Reading a Hemerythrin surface, one edit at a time

A tryptophan is the most distinctive residue of this site: a broad, flat, mostly nonpolar side chain on a helix, with charged, polar and greasy neighbours. It belongs to the target, Hemerythrin from Ideonella sakaiensis, a member of a family known for binding oxygen at a pair of iron atoms. The binder is a 78-residue minibinder made of three helices. Every structure and every effect on binding described here is computed; none has been measured. Each design below alters the incumbent, the best design so far, and replaces it only if it ranks higher.

Target sequence: MSALTWSPALALQQPQMDDTHQEFVALLAALGDVAERPPAEQLGPLDRFIAHTVAHFGQEDAWMATIGFQPENCHARQHAEVLQLLHEVRRRLHDEGEGALVGALVPALAEWFVPHARNMDGGLAQVMAATGFDVATGTMRHPPDAPPQDTPDGR
Starting binder sequence: MSREERIEALRRVREMFRGRPDRSVEALERMREAVSGNPELEERVERFLEDYRRFARAYEEQMERFIERALRYLEREE

Computed backbone of the complex, before any changes:
């Protein structure tokens, strides 16, 4: 049973994100397919999932930095926490044979991914669209105005 | 993307960010619990939550400021 299945409802209408999110879902499903198998059979799928996730989160973090988000933000923080958990699960799988952790991880990642992608990645995708952010050059056709300043009276 | 479409997209993002980040935080918490074992869980959870709340407020403030500036620019008659 797949914990997460790709559907158009997950699309954010940013091509690079949609591609990496489709692969995230596919690799998570592949990891789920081996979650009940011996640890040795789980390690390859887990390594492929981790490698994809490192690249996926790194790309989004770099885009946020280029656009001008502070590097210490909750979006980047969730990325860091998920990666820390993935590396810990990999260590326990490889060093201690704890294959049951992968079976617990897969549904938890699926439950986390949907609100994370919808809210945080969705917001980033819309900012990228509105600014005309070009992923190939890292430039914006319509950059925001001057950098943010403290405003005691927000609107 | 047309000017009207960009305005609508930014308004949708603004509405989406009115939701609390606690749904993804709650799922992340369950993930940490499922992986952690148990003896050190409470301290790690509390440190993560403190950091996350601080960073969540900053992120939401930046996103809202960015969106409001972009909307003012796009909605002007020029």
């Amino acid at each position: 049973m797949s914990a997460l299945t790709w559907s158009p409802a997950l699309a954010l209408q940013q091509p690079q994100m949609d591609d990496t999110h489709q692969e995230f879902v596919a690799l998570l499903a592949a990891l789920g397919d081996v979650a009940e198998r011996p640890p040795a059979e789980q390690l390859g799928p887990l390594d492929r999932f981790i490698a994809h996730t490192v690249a996926h989160f790194g790309q989004e973090d770099a885009w946020m930095a280029t656009i001008g988000f502070q590097p210490e933000n909750c979006h980047a923080r969730q990325h860091a926490e998920v990666l820390q958990l993935l590396h810990e699960v990999r260590r326990r799988l490889h060093d201690e044979g704890e294959g049951a952790l992968v079976g617990a991880l897969v549904p938890a990642l699926a439950e986390w991914f949907v609100p994370h992608a919808r809210n945080m990645d969705g917001g980033l995708a819309q900012v990228m669209a509105a600014t005309g952010f070009d992923v190939a050059t890292g430039t914006m056709r319509h950059p925001p105005d001057a950098p943010p300043q403290d405003t005691p009276d927000g609107r | 993307m047309s000017r009207e479409e960009r305005i609508e997209a930014l308004r949708r993002v603004r509405e989406m960010f009115r939701g609390r980040p606690d749904r993804s935080v709650e799922a992340l918490e369950r993930m940490r619990e499922a992986v952690s074992g148990n003896p050190e869980l409470e301290e790690r959870v509390e440190r993560f939550l403190e950091d996350y709340r601080r960073f969540a407020r900053a992120y939401e403030e930046q996103m809202e400021r960015f969106i409001e500036r972009a909307l003012r620019y796009l909605e002007r008659e020029e």

The tryptophan is Trp112 of the target. In the starting model, the binder's helix 2 lies near it, while helix 3 runs past Cys74 and Phe69.

Trial 1. What happens when helix 1 takes a proline, A9P, and helix 3 trades an aromatic ring for a smaller side chain, F66L?
Result: The design ranks lower, and the incumbent stays. Ala9 has only a marginal contact with Gln126, whereas Phe66 packs against Val127 and Pro144. Proline tends to disrupt helices, which may contribute, but the two edits cannot be separated.

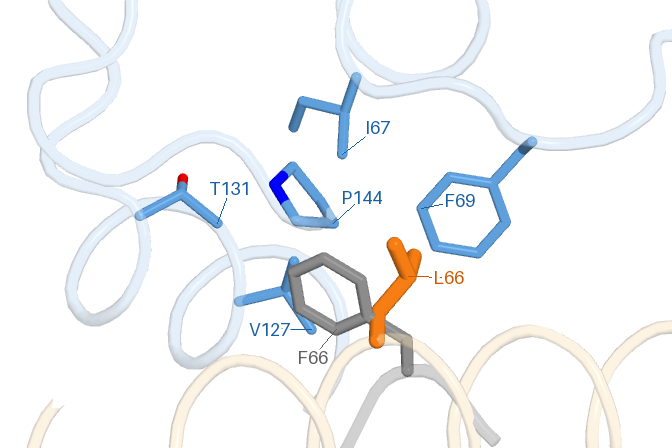
Close-up of F66L, with the old side chain gray, the new one orange and target residues Ile67, Phe69, Val127, Thr131 and Pro144 blue. Each close-up shows one of several predicted models, with close polar atoms joined by dashes; the text follows the consensus of the predictions, so the two can differ.

Trial 2. Does Tyr52, midway along helix 3, need its hydroxyl? Y52F removes only that group.
Result: Predicted binding is reduced, so the tyrosine is kept. It packs on Cys74, Gln78 and Met120 and hydrogen-bonds to Gln78. Phenylalanine cannot make that side-chain hydrogen bond, a likely part of the loss.

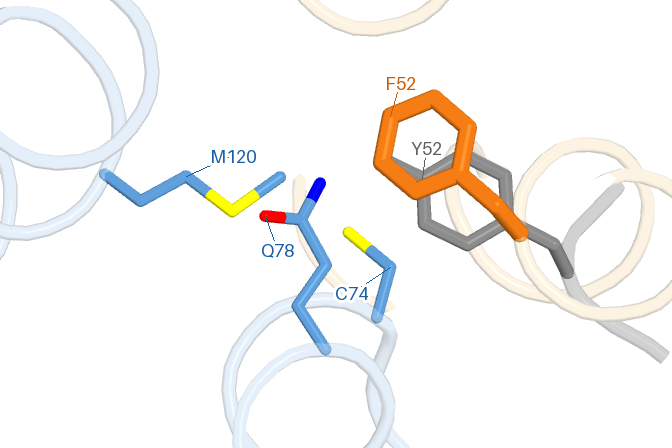
Close-up of Y52F beside target residues Cys74, Gln78 and Met120.

Trial 3. Can the start of helix 3 carry a negative charge, through F48E, while R72H changes a residue further along?
Result: This pair is predicted to impair binding, and neither edit is carried forward. Phe48 packs on the target's Glu81, so a glutamate there probably meets like charge. Arg72 has no steady target contact, and its share is unknown.

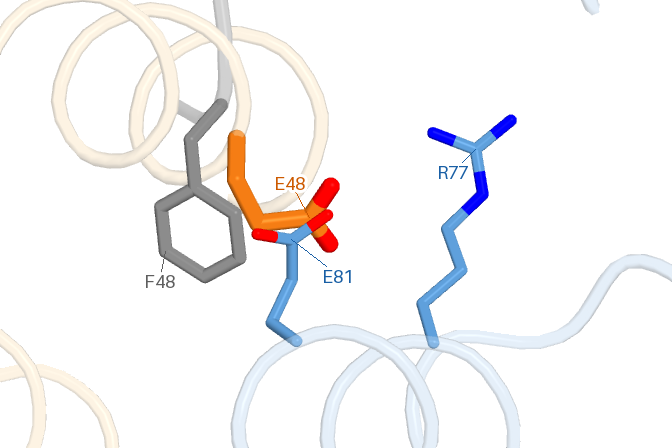
Close-up of F48E near target residues Arg77 and Glu81.

Trial 4. What if position 52 becomes small as well as polar, through Y52S?
Result: The modelled interface deteriorates, and Tyr52 remains. Serine keeps a hydroxyl but loses the ring that covers Cys74, Gln78 and Met120. Taken with Y52F, this suggests that both the ring and its hydroxyl matter here.

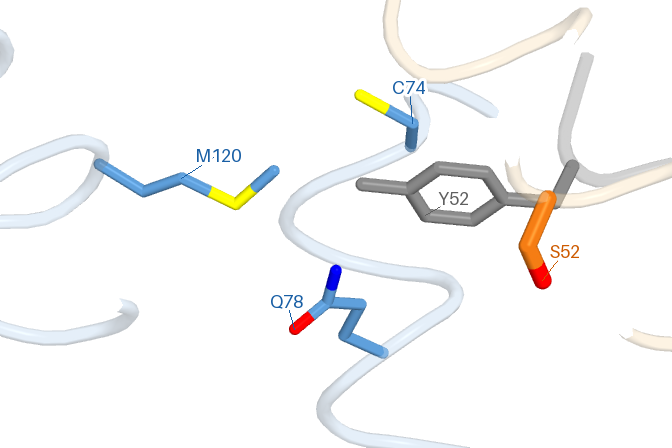
Close-up of Y52S beside target residues Cys74, Gln78 and Met120.

Trial 5. How do two conservative-looking edits in helix 3 fare together? D51E keeps the charge, and Y59H keeps an aromatic ring.
Result: Together they are expected to hurt, and the incumbent is unchanged. Asp51 forms a salt bridge with Arg77; Tyr59 packs on Phe69, Asn73, Cys74 and His75 and hydrogen-bonds to His75. Histidine offers less ring surface, a possible cause, though D51E may share the blame.

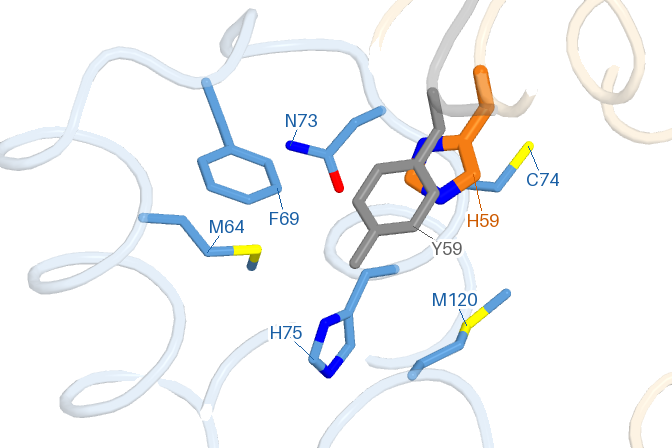
Close-up of Y59H among target residues Met64, Phe69, Asn73, Cys74, His75 and Met120.

Trial 6. What do M31I, in helix 2, and F55P, in helix 3, do to the binder's nonpolar contacts?
Result: The design ranks lower, and both original residues stay. Met31 reaches Leu85, Leu105, Ala108, Leu109 and Trp112, while Phe55 covers Glu72, Asn73, Cys74 and Arg77. Proline in the middle of a helix is a plausible culprit, but the result belongs to the pair.

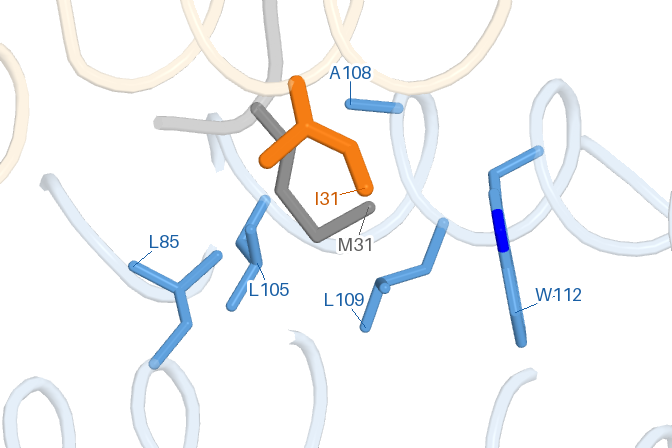
Close-up of M31I near target residues Leu85, Leu105, Ala108, Leu109 and Trp112.

Trial 7. Can helix 3 swap two aromatic residues for a long positive one, Y52R, and a tiny one, F55A?
Result: Predicted binding is reduced, and neither edit is kept. Tyr52 and Phe55 together cover a patch running from Glu72 to Gln78, plus Met120. The lost aromatic surface probably matters, but the model gives no reliable placement for the replacements.

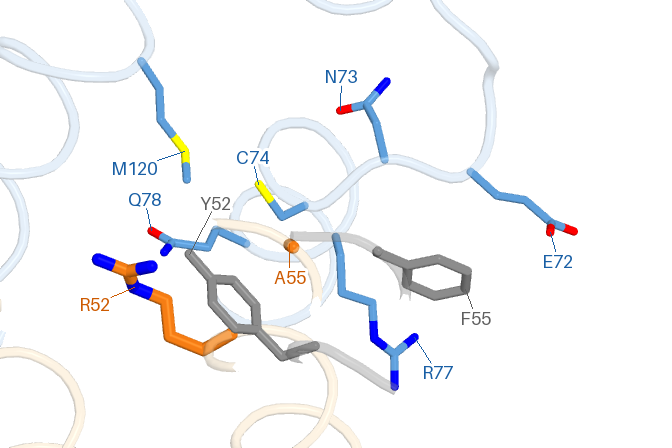
Close-up of F55A and Y52R, laid onto the earlier design's pose, with target residues Glu72, Asn73, Cys74, Arg77, Gln78 and Met120.

Trial 8. Does a larger nonpolar side chain suit helix 2 at position 27? The edit is A27L.
Result: It is predicted to impair binding, so alanine stays. Ala27 sits against Glu111 and Trp112. Leucine is nonpolar too, so its extra bulk is the likelier problem.

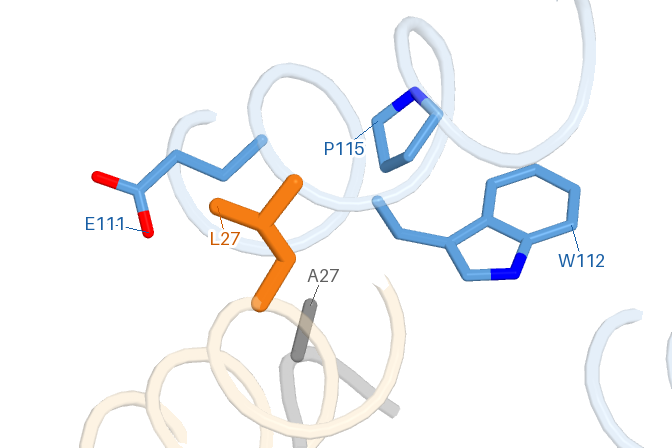
Close-up of A27L beside target residues Glu111, Trp112 and Pro115.

Trial 9. What if position 31 becomes a large aromatic, M31W, while position 66 becomes a branched aliphatic, F66I?
Result: The modelled interface deteriorates, and the incumbent holds. Met31 lies among Leu85, Leu105, Ala108, Leu109 and Trp112; Phe66 meets Val127 and Pro144. Tryptophan may be too bulky for its spot, but F66I changes at the same time.

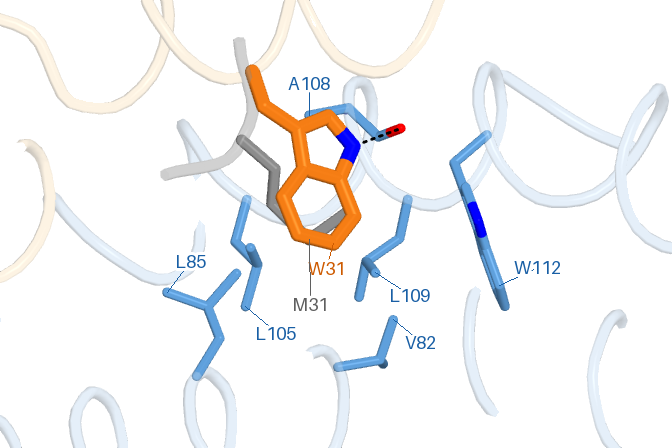
Close-up of M31W near target residues Val82, Leu85, Leu105, Ala108, Leu109 and Trp112.

Trial 10. Can an edit near the end of helix 1 matter if it sits away from the target? G19E replaces glycine with glutamate.
Result: The design ranks much higher and becomes the new incumbent, carrying G19E. Neither residue has a steady target contact, so direct contact does not explain the gain. Glutamate generally suits a helix better than flexible glycine, which may help the binder hold its shape. Elsewhere, Arg6 gains packing on His142 and Leu10 on Val127, while Met31 loses Leu109.

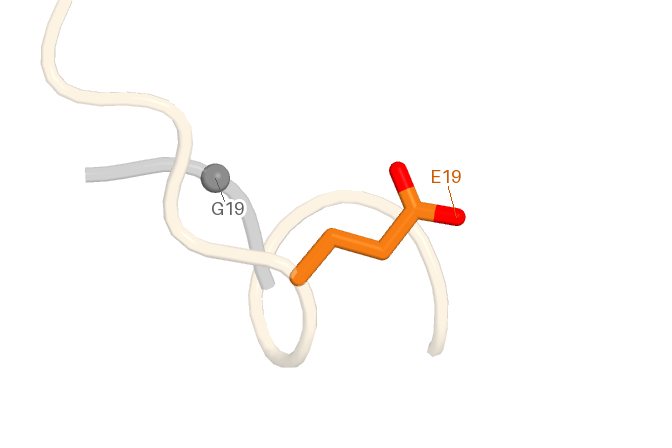
Close-up of G19E, where no target residue is close enough to be drawn.

Trial 11. How does a negative charge fare at position 55 of helix 3? The edit is F55E.
Result: Predicted binding is greatly reduced, and Phe55 stays. Its ring packs on Glu72, Asn73, Cys74 and Arg77, and its backbone hydrogen-bonds with that of Cys74. Although Arg77 might welcome a glutamate, Glu72 would probably repel it, and the ring is gone.

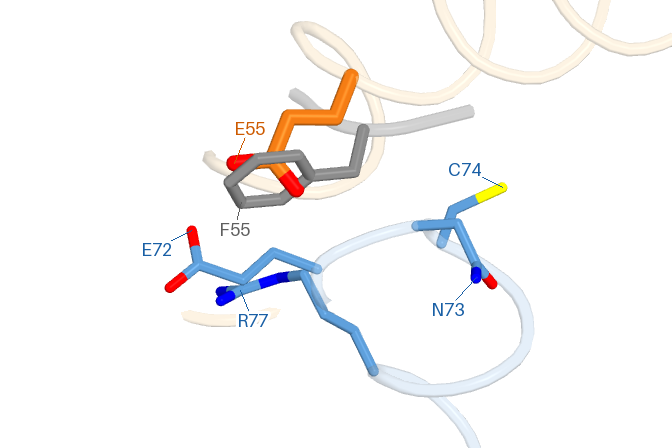
Close-up of F55E near target residues Glu72, Asn73, Cys74 and Arg77.

Trial 12. How much rests on one hydroxyl at position 59? Y59F keeps the ring and removes that group.
Result: This edit is predicted to impair binding severely, and tyrosine is retained. Tyr59 packs on Phe69, Asn73, Cys74, His75 and Met120, and its side chain hydrogen-bonds to His75 and to the backbone of Met120. Phenylalanine can make neither hydrogen bond, the most likely reason for the drop.

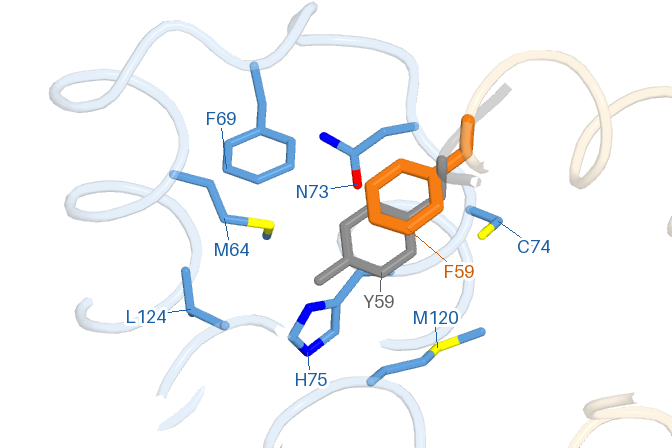
Close-up of Y59F among target residues Met64, Phe69, Asn73, Cys74, His75, Met120 and Leu124.

Trial 13. What does removing a single methyl group do in helix 3? The edit is A58G.
Result: The design ranks far lower, so Ala58 remains. Its one listed contact is packing on Asn73, which seems too little to account for so large a loss. Glycine makes helices more flexible, and that may weaken the neighbouring contacts too.

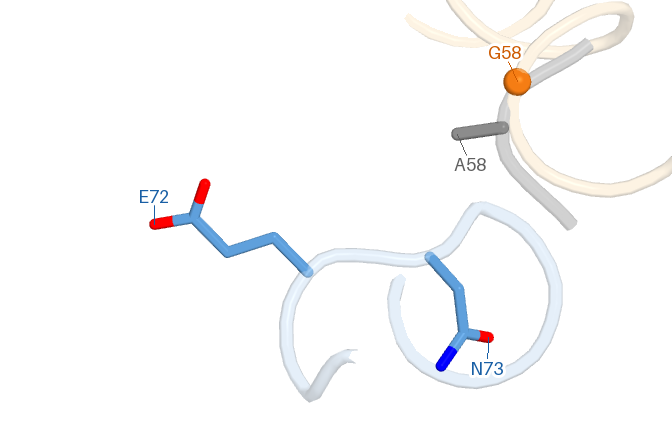
Close-up of A58G beside target residues Glu72 and Asn73.

Trial 14. What follows from adding a hydroxyl in helix 1, F17Y, and exchanging a ring for a flexible chain in helix 3, F48M?
Result: The pair is predicted to improve binding, and both edits enter the new incumbent. Phe17 had only a light touch on Asn119 and Gly123; Tyr17 packs on both, and its side chain hydrogen-bonds to the backbone of Asn119. Met48 keeps the packing on Glu81 and Val82, and its own backbone hydrogen-bonds to Gln78. The new tyrosine contact is a reasonable explanation, but credit cannot be divided.

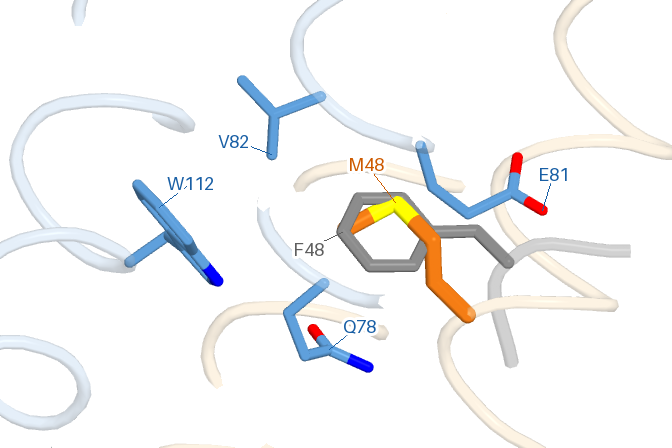
Close-up of F48M near target residues Gln78, Glu81, Val82 and Trp112.

Trial 15. Does Y52F fare differently in this new setting, joined by V13A in helix 1?
Result: Predicted binding is reduced again, and neither edit is adopted. Phe52 still packs on Met120 and gains Gln78, while Ala13 trades Gln126 for Gly123. The whole pose shifts, however, and Tyr17 loses its hydrogen bond to Asn119. That lost polar contact may contribute, though no single edit can be blamed.

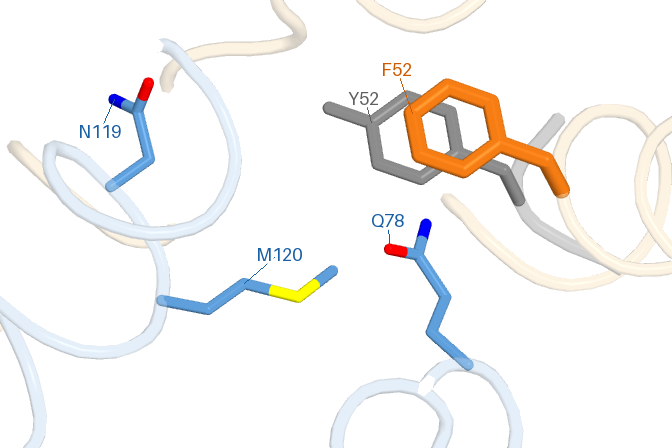
Close-up of Y52F beside target residues Gln78, Asn119 and Met120.

Trial 16. What if helix 3 swaps a greasy residue for a polar one, L41Q, and a charged residue for a greasy one, D51F?
Result: The modelled interface deteriorates sharply, and the incumbent stands. Leu41 packs on Leu85, Glu88, Val89 and Leu101; Asp51 forms a salt bridge with Arg77. Phenylalanine cannot form that bridge, and glutamine is a poorer match for the nonpolar neighbours, so the pair probably loses on both counts.

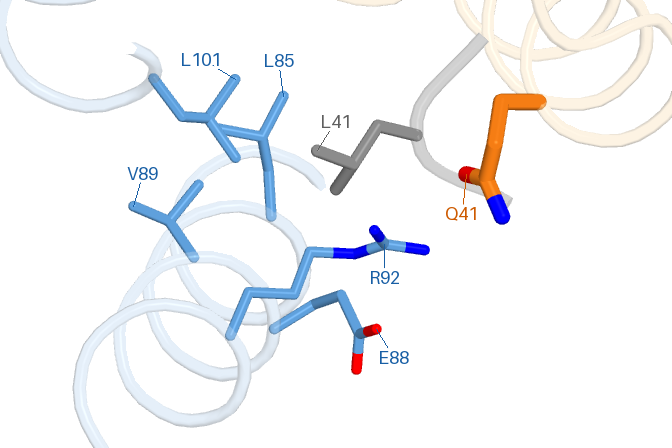
Close-up of L41Q, laid onto the earlier design's pose, with target residues Leu85, Glu88, Val89, Arg92 and Leu101.

Trial 17. Can the end of helix 2 use a larger, partly polar ring at position 34? The edit is A34H.
Result: The design ranks higher, and A34H joins the incumbent. Ala34 packs on Ala104, whereas His34 packs on Pro107 and Ala108. The larger side chain probably covers more of the target, although Ala27 and Leu28 lose their contacts with Trp112.

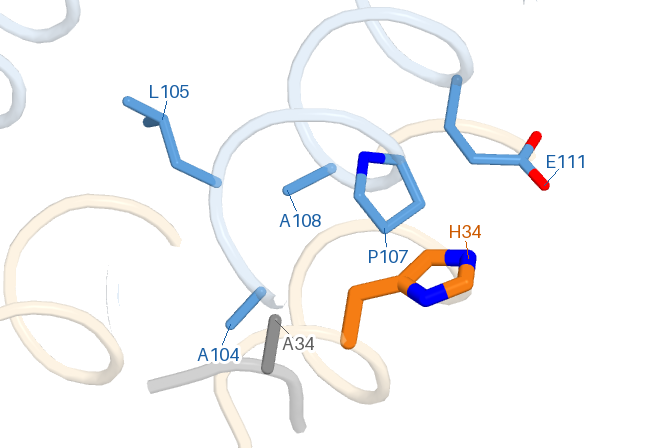
Close-up of A34H near target residues Ala104, Leu105, Pro107, Ala108 and Glu111.

The best design overall is therefore this last one, which carries F17Y, G19E, A34H and F48M and ranks far above the start.

Final binder sequence: MSREERIEALRRVREMYRERPDRSVEALERMREHVSGNPELEERVERMLEDYRRFARAYEEQMERFIERALRYLEREE

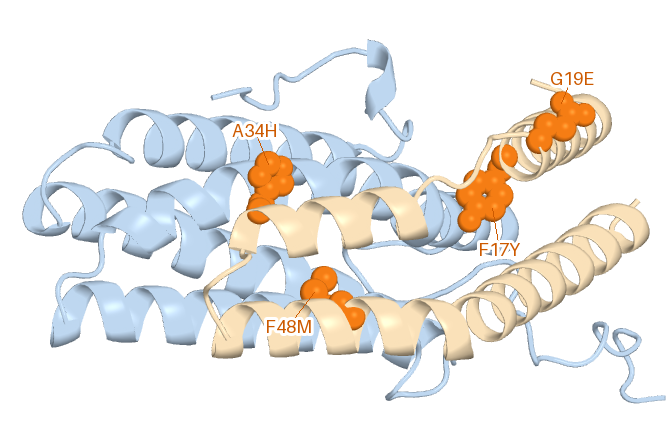
The whole final complex, with the target pale blue, the binder pale orange and the side chains that differ from the start shown as orange spheres.

What this target wants from a binder

The predictions favor a helix 3 that presents aromatic residues to the patch around Phe69, Cys74, His75 and Met120. Position 59 needs a tyrosine, hydroxyl included. Position 52 also favors tyrosine: every replacement tried ranks lower, two of them as single edits. Position 55 wants a nonpolar ring and not a negative charge, and position 58 favors alanine over glycine.

Near Trp112, helix 2 does best with a small residue at 27 and, it seems, methionine at 31, though the edits at 31 were only tested in pairs. Position 34 has room for histidine. At 48, methionine is acceptable and glutamate looks unwise beside Glu81, again judging from pairs. Keeping Asp51 opposite Arg77, Leu41 in its largely nonpolar pocket and Phe66 against Val127 and Pro144 is sensible, but none of these was tested alone.

Two habits follow. Avoid trading away aromatic surface or a hydroxyl that makes a hydrogen bond, and avoid proline or glycine within the helices. Look beyond the interface as well: G19E touches nothing on the target, yet it brings a large predicted gain.